Engineer: The target is NADH dehydrogenase from Thermotogae.

Target sequence: MSKVKVEICVGTTCHIMGSYALVDTLESLPSWIKEKIDYKLSPCFDVCHGHMKPPIVKVEGQYYENMTPDDLKRVIMEILERGDKI

Starting minibinder: SNYIKNEKDLIEAKAFLKDFILDLAKDVPEAKKEVTDEDIKKLLEKIDKANPEGMEKMFSKAISIVKETDDKAEILKKLVKELGEIEFEPN

Analyst: The structures and outcomes here are all predictions, with no binding measurements behind them.

Engineer: What happens when the binder takes K8Y, D9T and A62E?

Analyst: The variant scores far below the starting design, which remains the incumbent. Binder Lys8 originally hydrogen-bonds to target Ser31, while Asp9 rests against target Trp32 and Ala62 grazes target Met77. The variant cannot be placed reliably on the target, and no single mutation can be blamed.

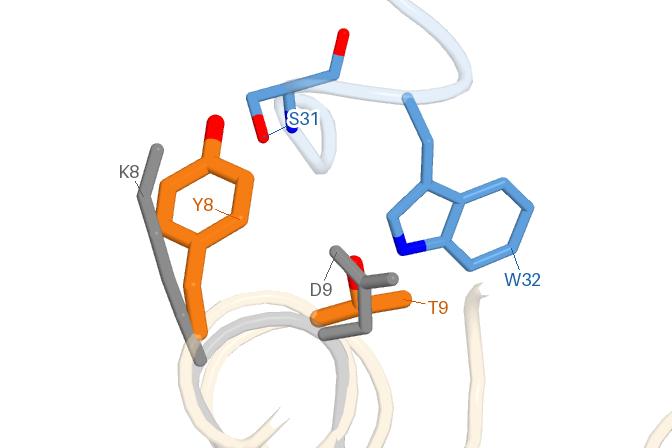
K8Y and D9T are overlaid on the earlier pose near target Ser31 and Trp32, with old side chains gray, new ones orange and target residues blue. Here and below, any dashes link polar atoms that lie close in one sampled model; some don't hold up in repeat predictions, and the text doesn't count them.

Engineer: What about D19S?

Analyst: It scores above the incumbent and replaces it. Binder Asp19 hardly reaches target Lys73, whereas serine hydrogen-bonds to it. A well-placed hydroxyl seems more useful here than a poorly placed opposite charge.

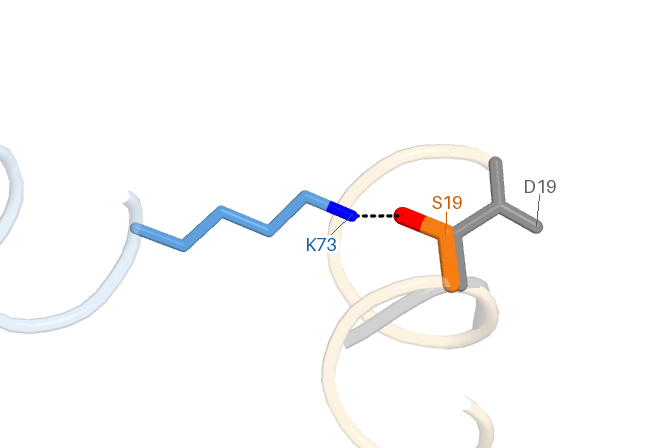
D19S is shown beside target Lys73.

Engineer: How do F16D, F20Y and K72Q fare?

Analyst: Far below the incumbent, with no dependable binding arrangement. Binder Phe16 normally lies against target Leu29, Pro30, Lys73 and Met77, and Phe20 against target Asp70, Lys73, Arg74 and Met77. Binder Lys72 forms salt bridges with target Asp70 and Asp71. Putting a charge into Phe16's largely nonpolar surroundings is plausibly costly, though the other mutations may contribute.

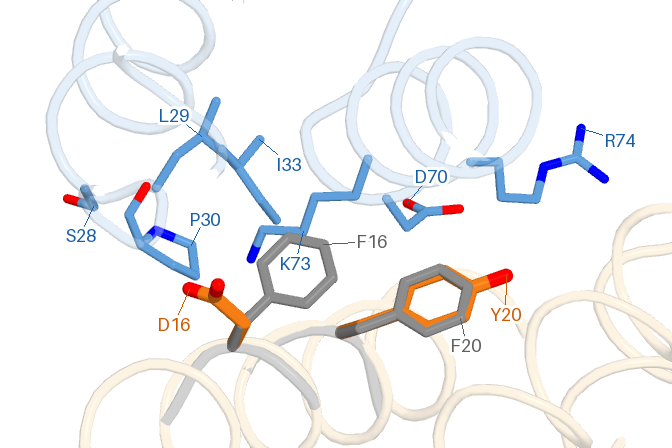
F16D and F20Y are overlaid on the earlier pose near target Leu29, Pro30, Asp70, Lys73 and Arg74.

Engineer: And D27E with K72H?

Analyst: That pair scores below the incumbent. Binder Glu27 still touches target Thr68 but loses aspartate's hydrogen bond to it. Binder His72 replaces the salt bridges to target Asp70 and Asp71 with hydrogen bonds, as expected of a mostly neutral side chain. Either change could matter.

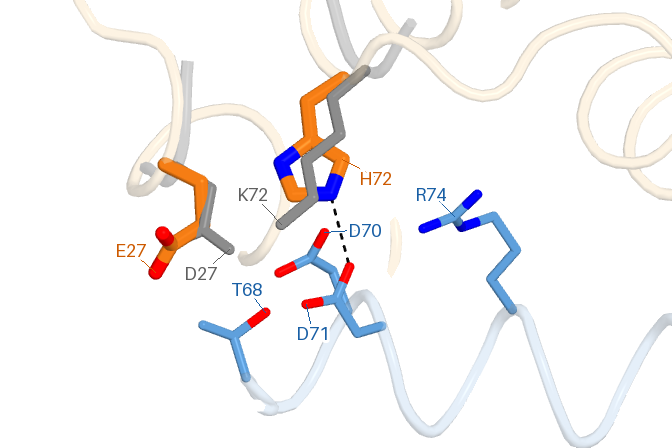
K72H and D27E appear with target Thr68, Asp70, Asp71 and Arg74.

Engineer: What do N2T and E12F do?

Analyst: They score far below the incumbent, leaving the binder's placement uncertain. Binder Asn2 only brushes target Ile86, but Glu12 sits against target Pro30 and hydrogen-bonds to target Ser31's backbone and side chain. Phenylalanine cannot make those bonds, so E12F is the likelier cause, though it is not isolated.

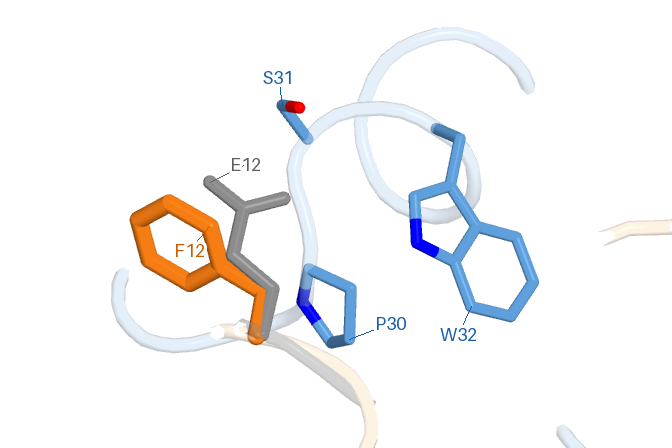
E12F is overlaid on the earlier pose beside target Pro30, Ser31 and Trp32.

Engineer: And E12R alone?

Analyst: It also lands far below. Binder Arg12 touches target Ser28 and Pro30 and bonds to the backbone of target Leu29, but gives up glutamate's bonds to Ser31 and approaches the positive target Lys34. The site appears to prefer a hydrogen-bond acceptor to a cationic donor.

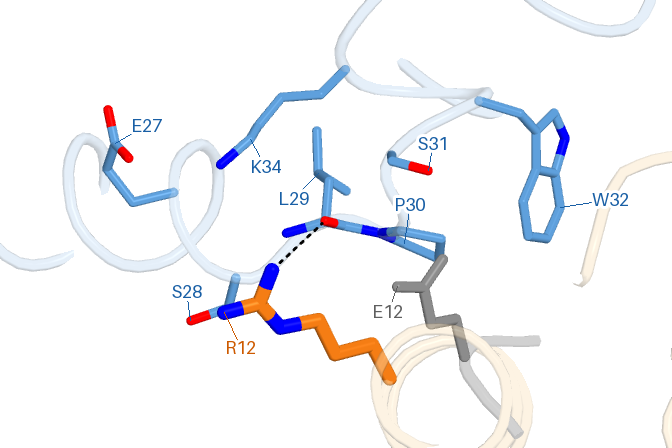
E12R is shown with target Ser28, Leu29, Pro30, Ser31 and Lys34.

Engineer: How about Y3F with L44H?

Analyst: This variant scores above the incumbent, and both mutations carry forward. Binder Phe3 keeps tyrosine's contact with target Trp32 and adds target Ile86, which binder Ile63 now touches too. Binder position 44 has no lasting target contact either way. Extra nonpolar packing may help, but the mutations' effects are not separated.

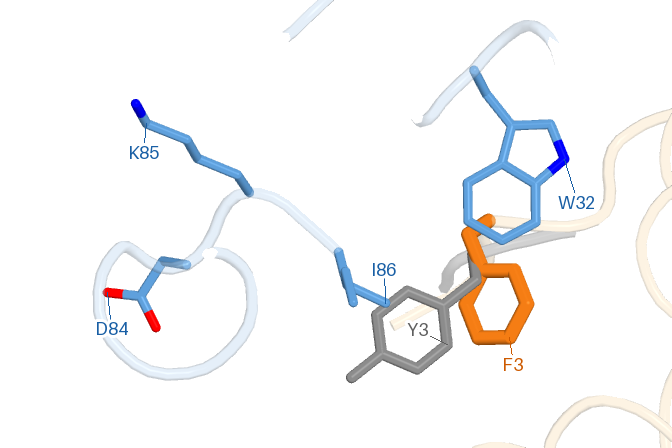
Y3F appears near target Trp32 and Ile86.

Engineer: What comes of D9T, F20E and V66T?

Analyst: A score far below the incumbent, and no trustworthy model of the complex. Beforehand, binder Asp9 meets target Trp32, Phe20 covers the patch around target Met77, and Val66 touches target Arg74 and Glu78. Making the latter two positions polar may spoil their packing, although D9T could also matter.

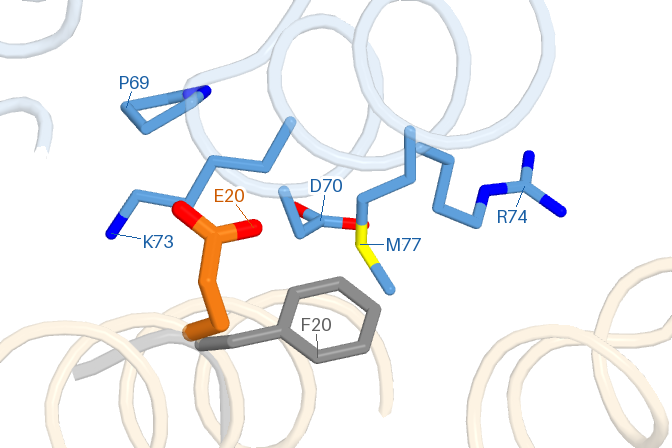
F20E is overlaid on the earlier pose among target Asp70, Lys73, Arg74 and Met77.

Engineer: What about K46R, K49E and M55A?

Analyst: Together they score above the incumbent and are kept. None of these binder positions steadily touches the target, before or after. Elsewhere, the binder's own Asp70 gains a salt bridge to target Arg74 while nearing the like-charged target Glu78, and binder Ile75 leaves Arg74. Any benefit is presumably indirect; the contacts do not clearly explain it.

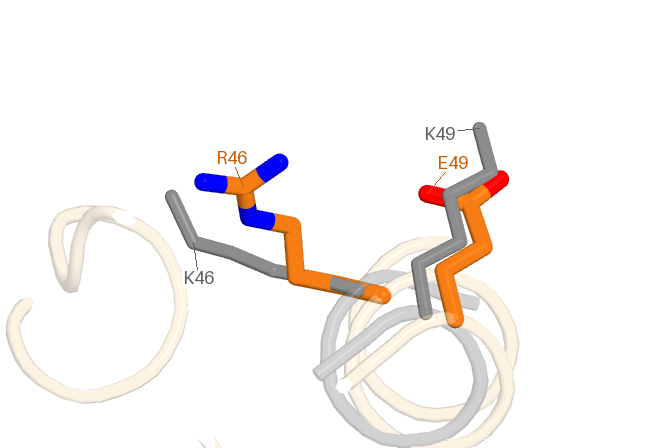
K46R and K49E are shown with no target residue close enough to draw.

Engineer: How does D23F do?

Analyst: It falls far below the incumbent. Binder Phe23 keeps contact with target Asp70 and adds target Pro69, but forfeits aspartate's salt bridge to target Lys73. The bridge from binder Asp70 to target Arg74 also disappears. Added packing apparently cannot replace that charge pairing.

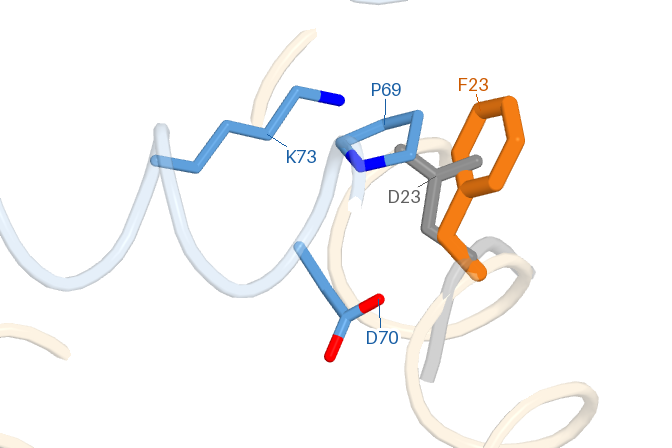
D23F appears with target Pro69, Asp70 and Lys73.

Engineer: And F20N?

Analyst: That scores below the incumbent. Binder Asn20 hydrogen-bonds to target Lys73, but the ring's broad packing is gone, and binder Ser19 and Asp23 lose their bonds to that lysine. The position seems better served by a large nonpolar group covering target Met77 and the neighboring side-chain stems.

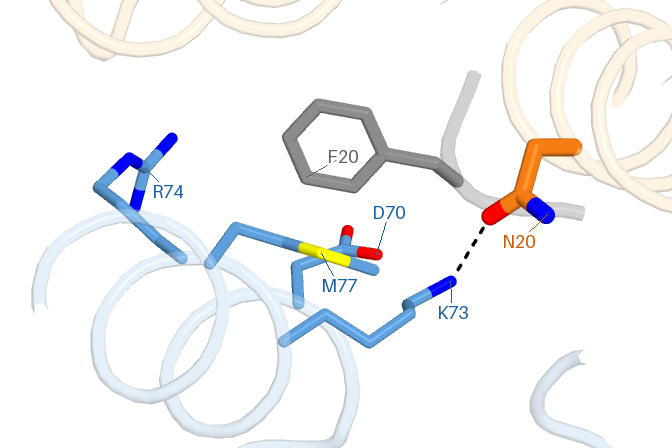
F20N is shown among target Asp70, Lys73, Arg74 and Met77.

Engineer: Where does E12T land?

Analyst: Far below the incumbent. Binder Thr12 still touches target Pro30 but makes no hydrogen bond to target Ser31. Binder Lys8 loses its bond to that serine too, while binder Asp9 gains one. Threonine is probably too short to stand in for glutamate.

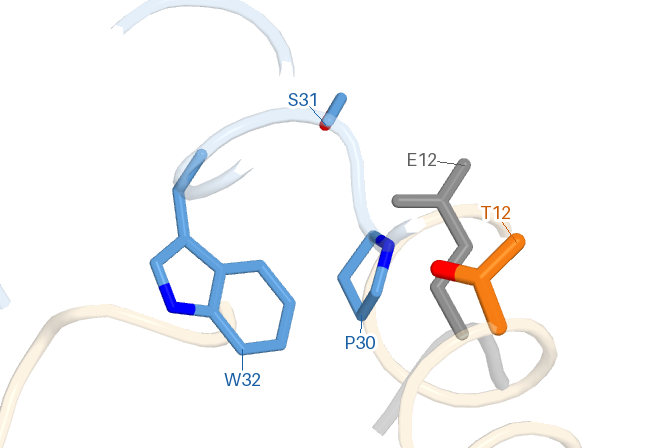
E12T appears beside target Pro30, Ser31 and Trp32.

Engineer: What does V66W do?

Analyst: It scores below the incumbent. Tryptophan meets target Arg74, Met77 and Glu78 just as valine does, while binder Phe20 and Ile63 lose contact with Met77. The bulky ring may disturb its neighbors without reaching new partners.

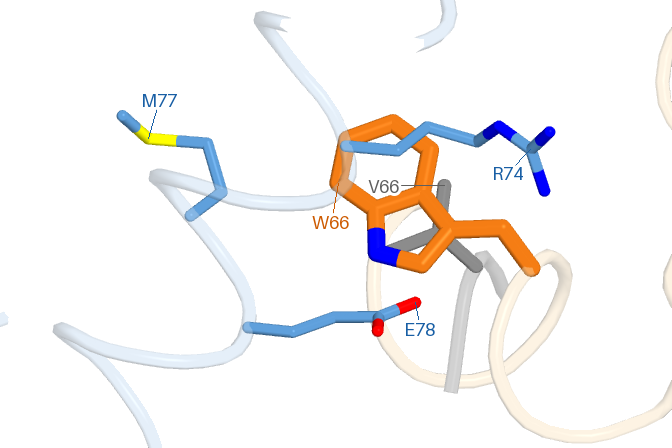
V66W is shown against target Arg74, Met77 and Glu78.

Engineer: And E12N?

Analyst: The variant ranks far below the incumbent and has no reliable docked position. Asparagine can hydrogen-bond, but it is neutral and shorter than glutamate. Taken with the other replacements, this suggests that bonding to target Ser31 depends on glutamate's combination of reach and carboxylate.

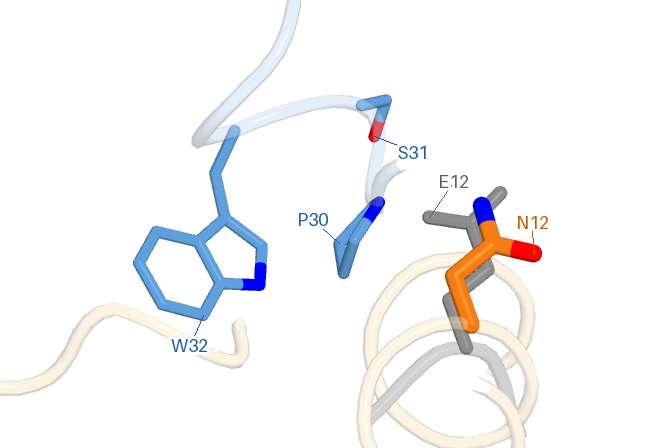
E12N appears with target Pro30, Ser31 and Trp32.

Engineer: How do S19Q and D27K fare?

Analyst: They score far below the incumbent, with the complex too uncertain to read new contacts. Binder Ser19 normally hydrogen-bonds to target Lys73, and Asp27 to target Thr68. Lysine might seem suited to the nearby target Asp70 and Asp71, but the longer side chains may miss the original bonds. Their separate effects are unknown.

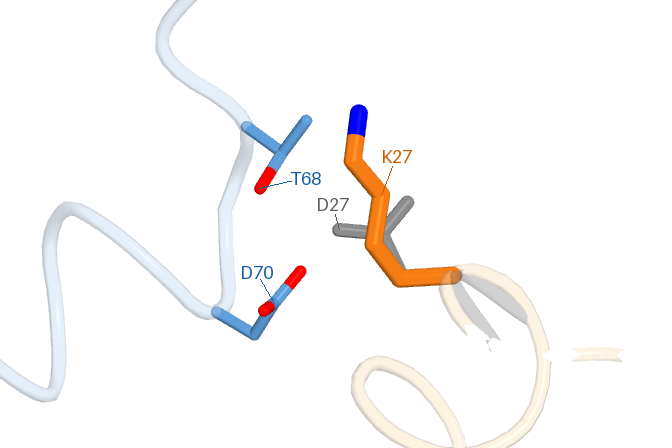
D27K is overlaid on the earlier pose near target Thr68 and Asp70.

Engineer: What about A55M, F59M and E89N?

Analyst: These come in below the incumbent. Binder Phe59 nestles against target Trp32 and Ile33, whereas methionine only skims Trp32. Binder positions 55 and 89 have no stable target contact, though binder Asp70 loses its bridge to target Arg74. Lost aromatic packing is a plausible cause, but it is not isolated.

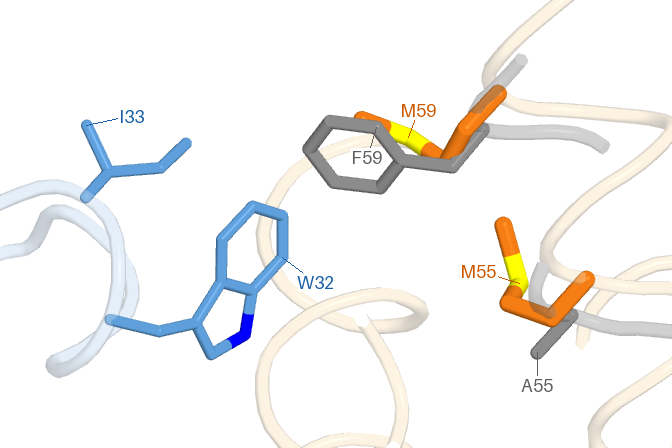
F59M and A55M are shown with target Trp32 and Ile33.

Engineer: And L24A, I63L and D70Y?

Analyst: That combination scores far below the incumbent. Binder Ala24 nearly loses leucine's contact with target Asp70, Leu63 keeps target Met77 but leaves Glu81, and binder Tyr70 trades a salt bridge with target Arg74 for a glancing touch. Bridges from binder Lys67 to target Glu81 and binder Lys72 to target Asp70 also vanish, so the cost may be cumulative.

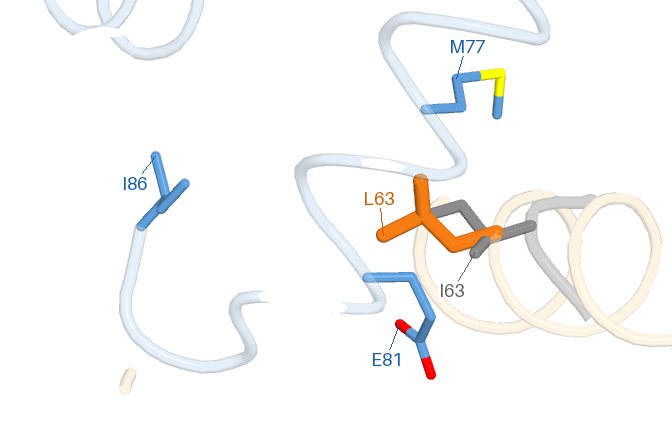
I63L appears near target Met77, Glu81 and Ile86.

Engineer: Which design is best overall?

Analyst: The one carrying Y3F, D19S, L44H, K46R, K49E and M55A. It scores far above the start, and its interface is predicted with confidence.

Final sequence: SNFIKNEKDLIEAKAFLKSFILDLAKDVPEAKKEVTDEDIKKLHERIDEANPEGAEKMFSKAISIVKETDDKAEILKKLVKELGEIEFEPN

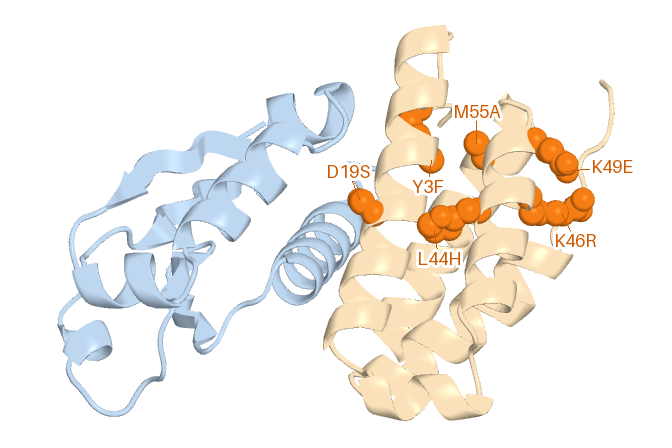
The final complex shows the target in pale blue and the binder in pale orange, with side chains that differ from the start as orange spheres.

Engineer: What does this target want from a binder?

Analyst: The predictions favor a nonpolar center. Binder Phe16 and Phe20 cover the surface around target Lys73 and Met77, Phe3 and Phe59 meet target Trp32, and the smaller Ile63 and Val66 fit beside target Met77.

Around that center, they favor polar groups of the proper length, most clearly binder Glu12 at target Ser31. Binder Ser19 and Asp23 engage target Lys73. With less direct support, they also favor keeping binder Asp27 at target Thr68, and salt bridges from binder Lys67 to target Glu81, binder Asp70 to target Arg74, and binder Lys72 to target Asp70 and Asp71.

On the binder, they disfavor replacing Glu12, making the central phenylalanines polar, trading Asp23's salt bridge for a ring, and putting a side chain as bulky as tryptophan at position 66.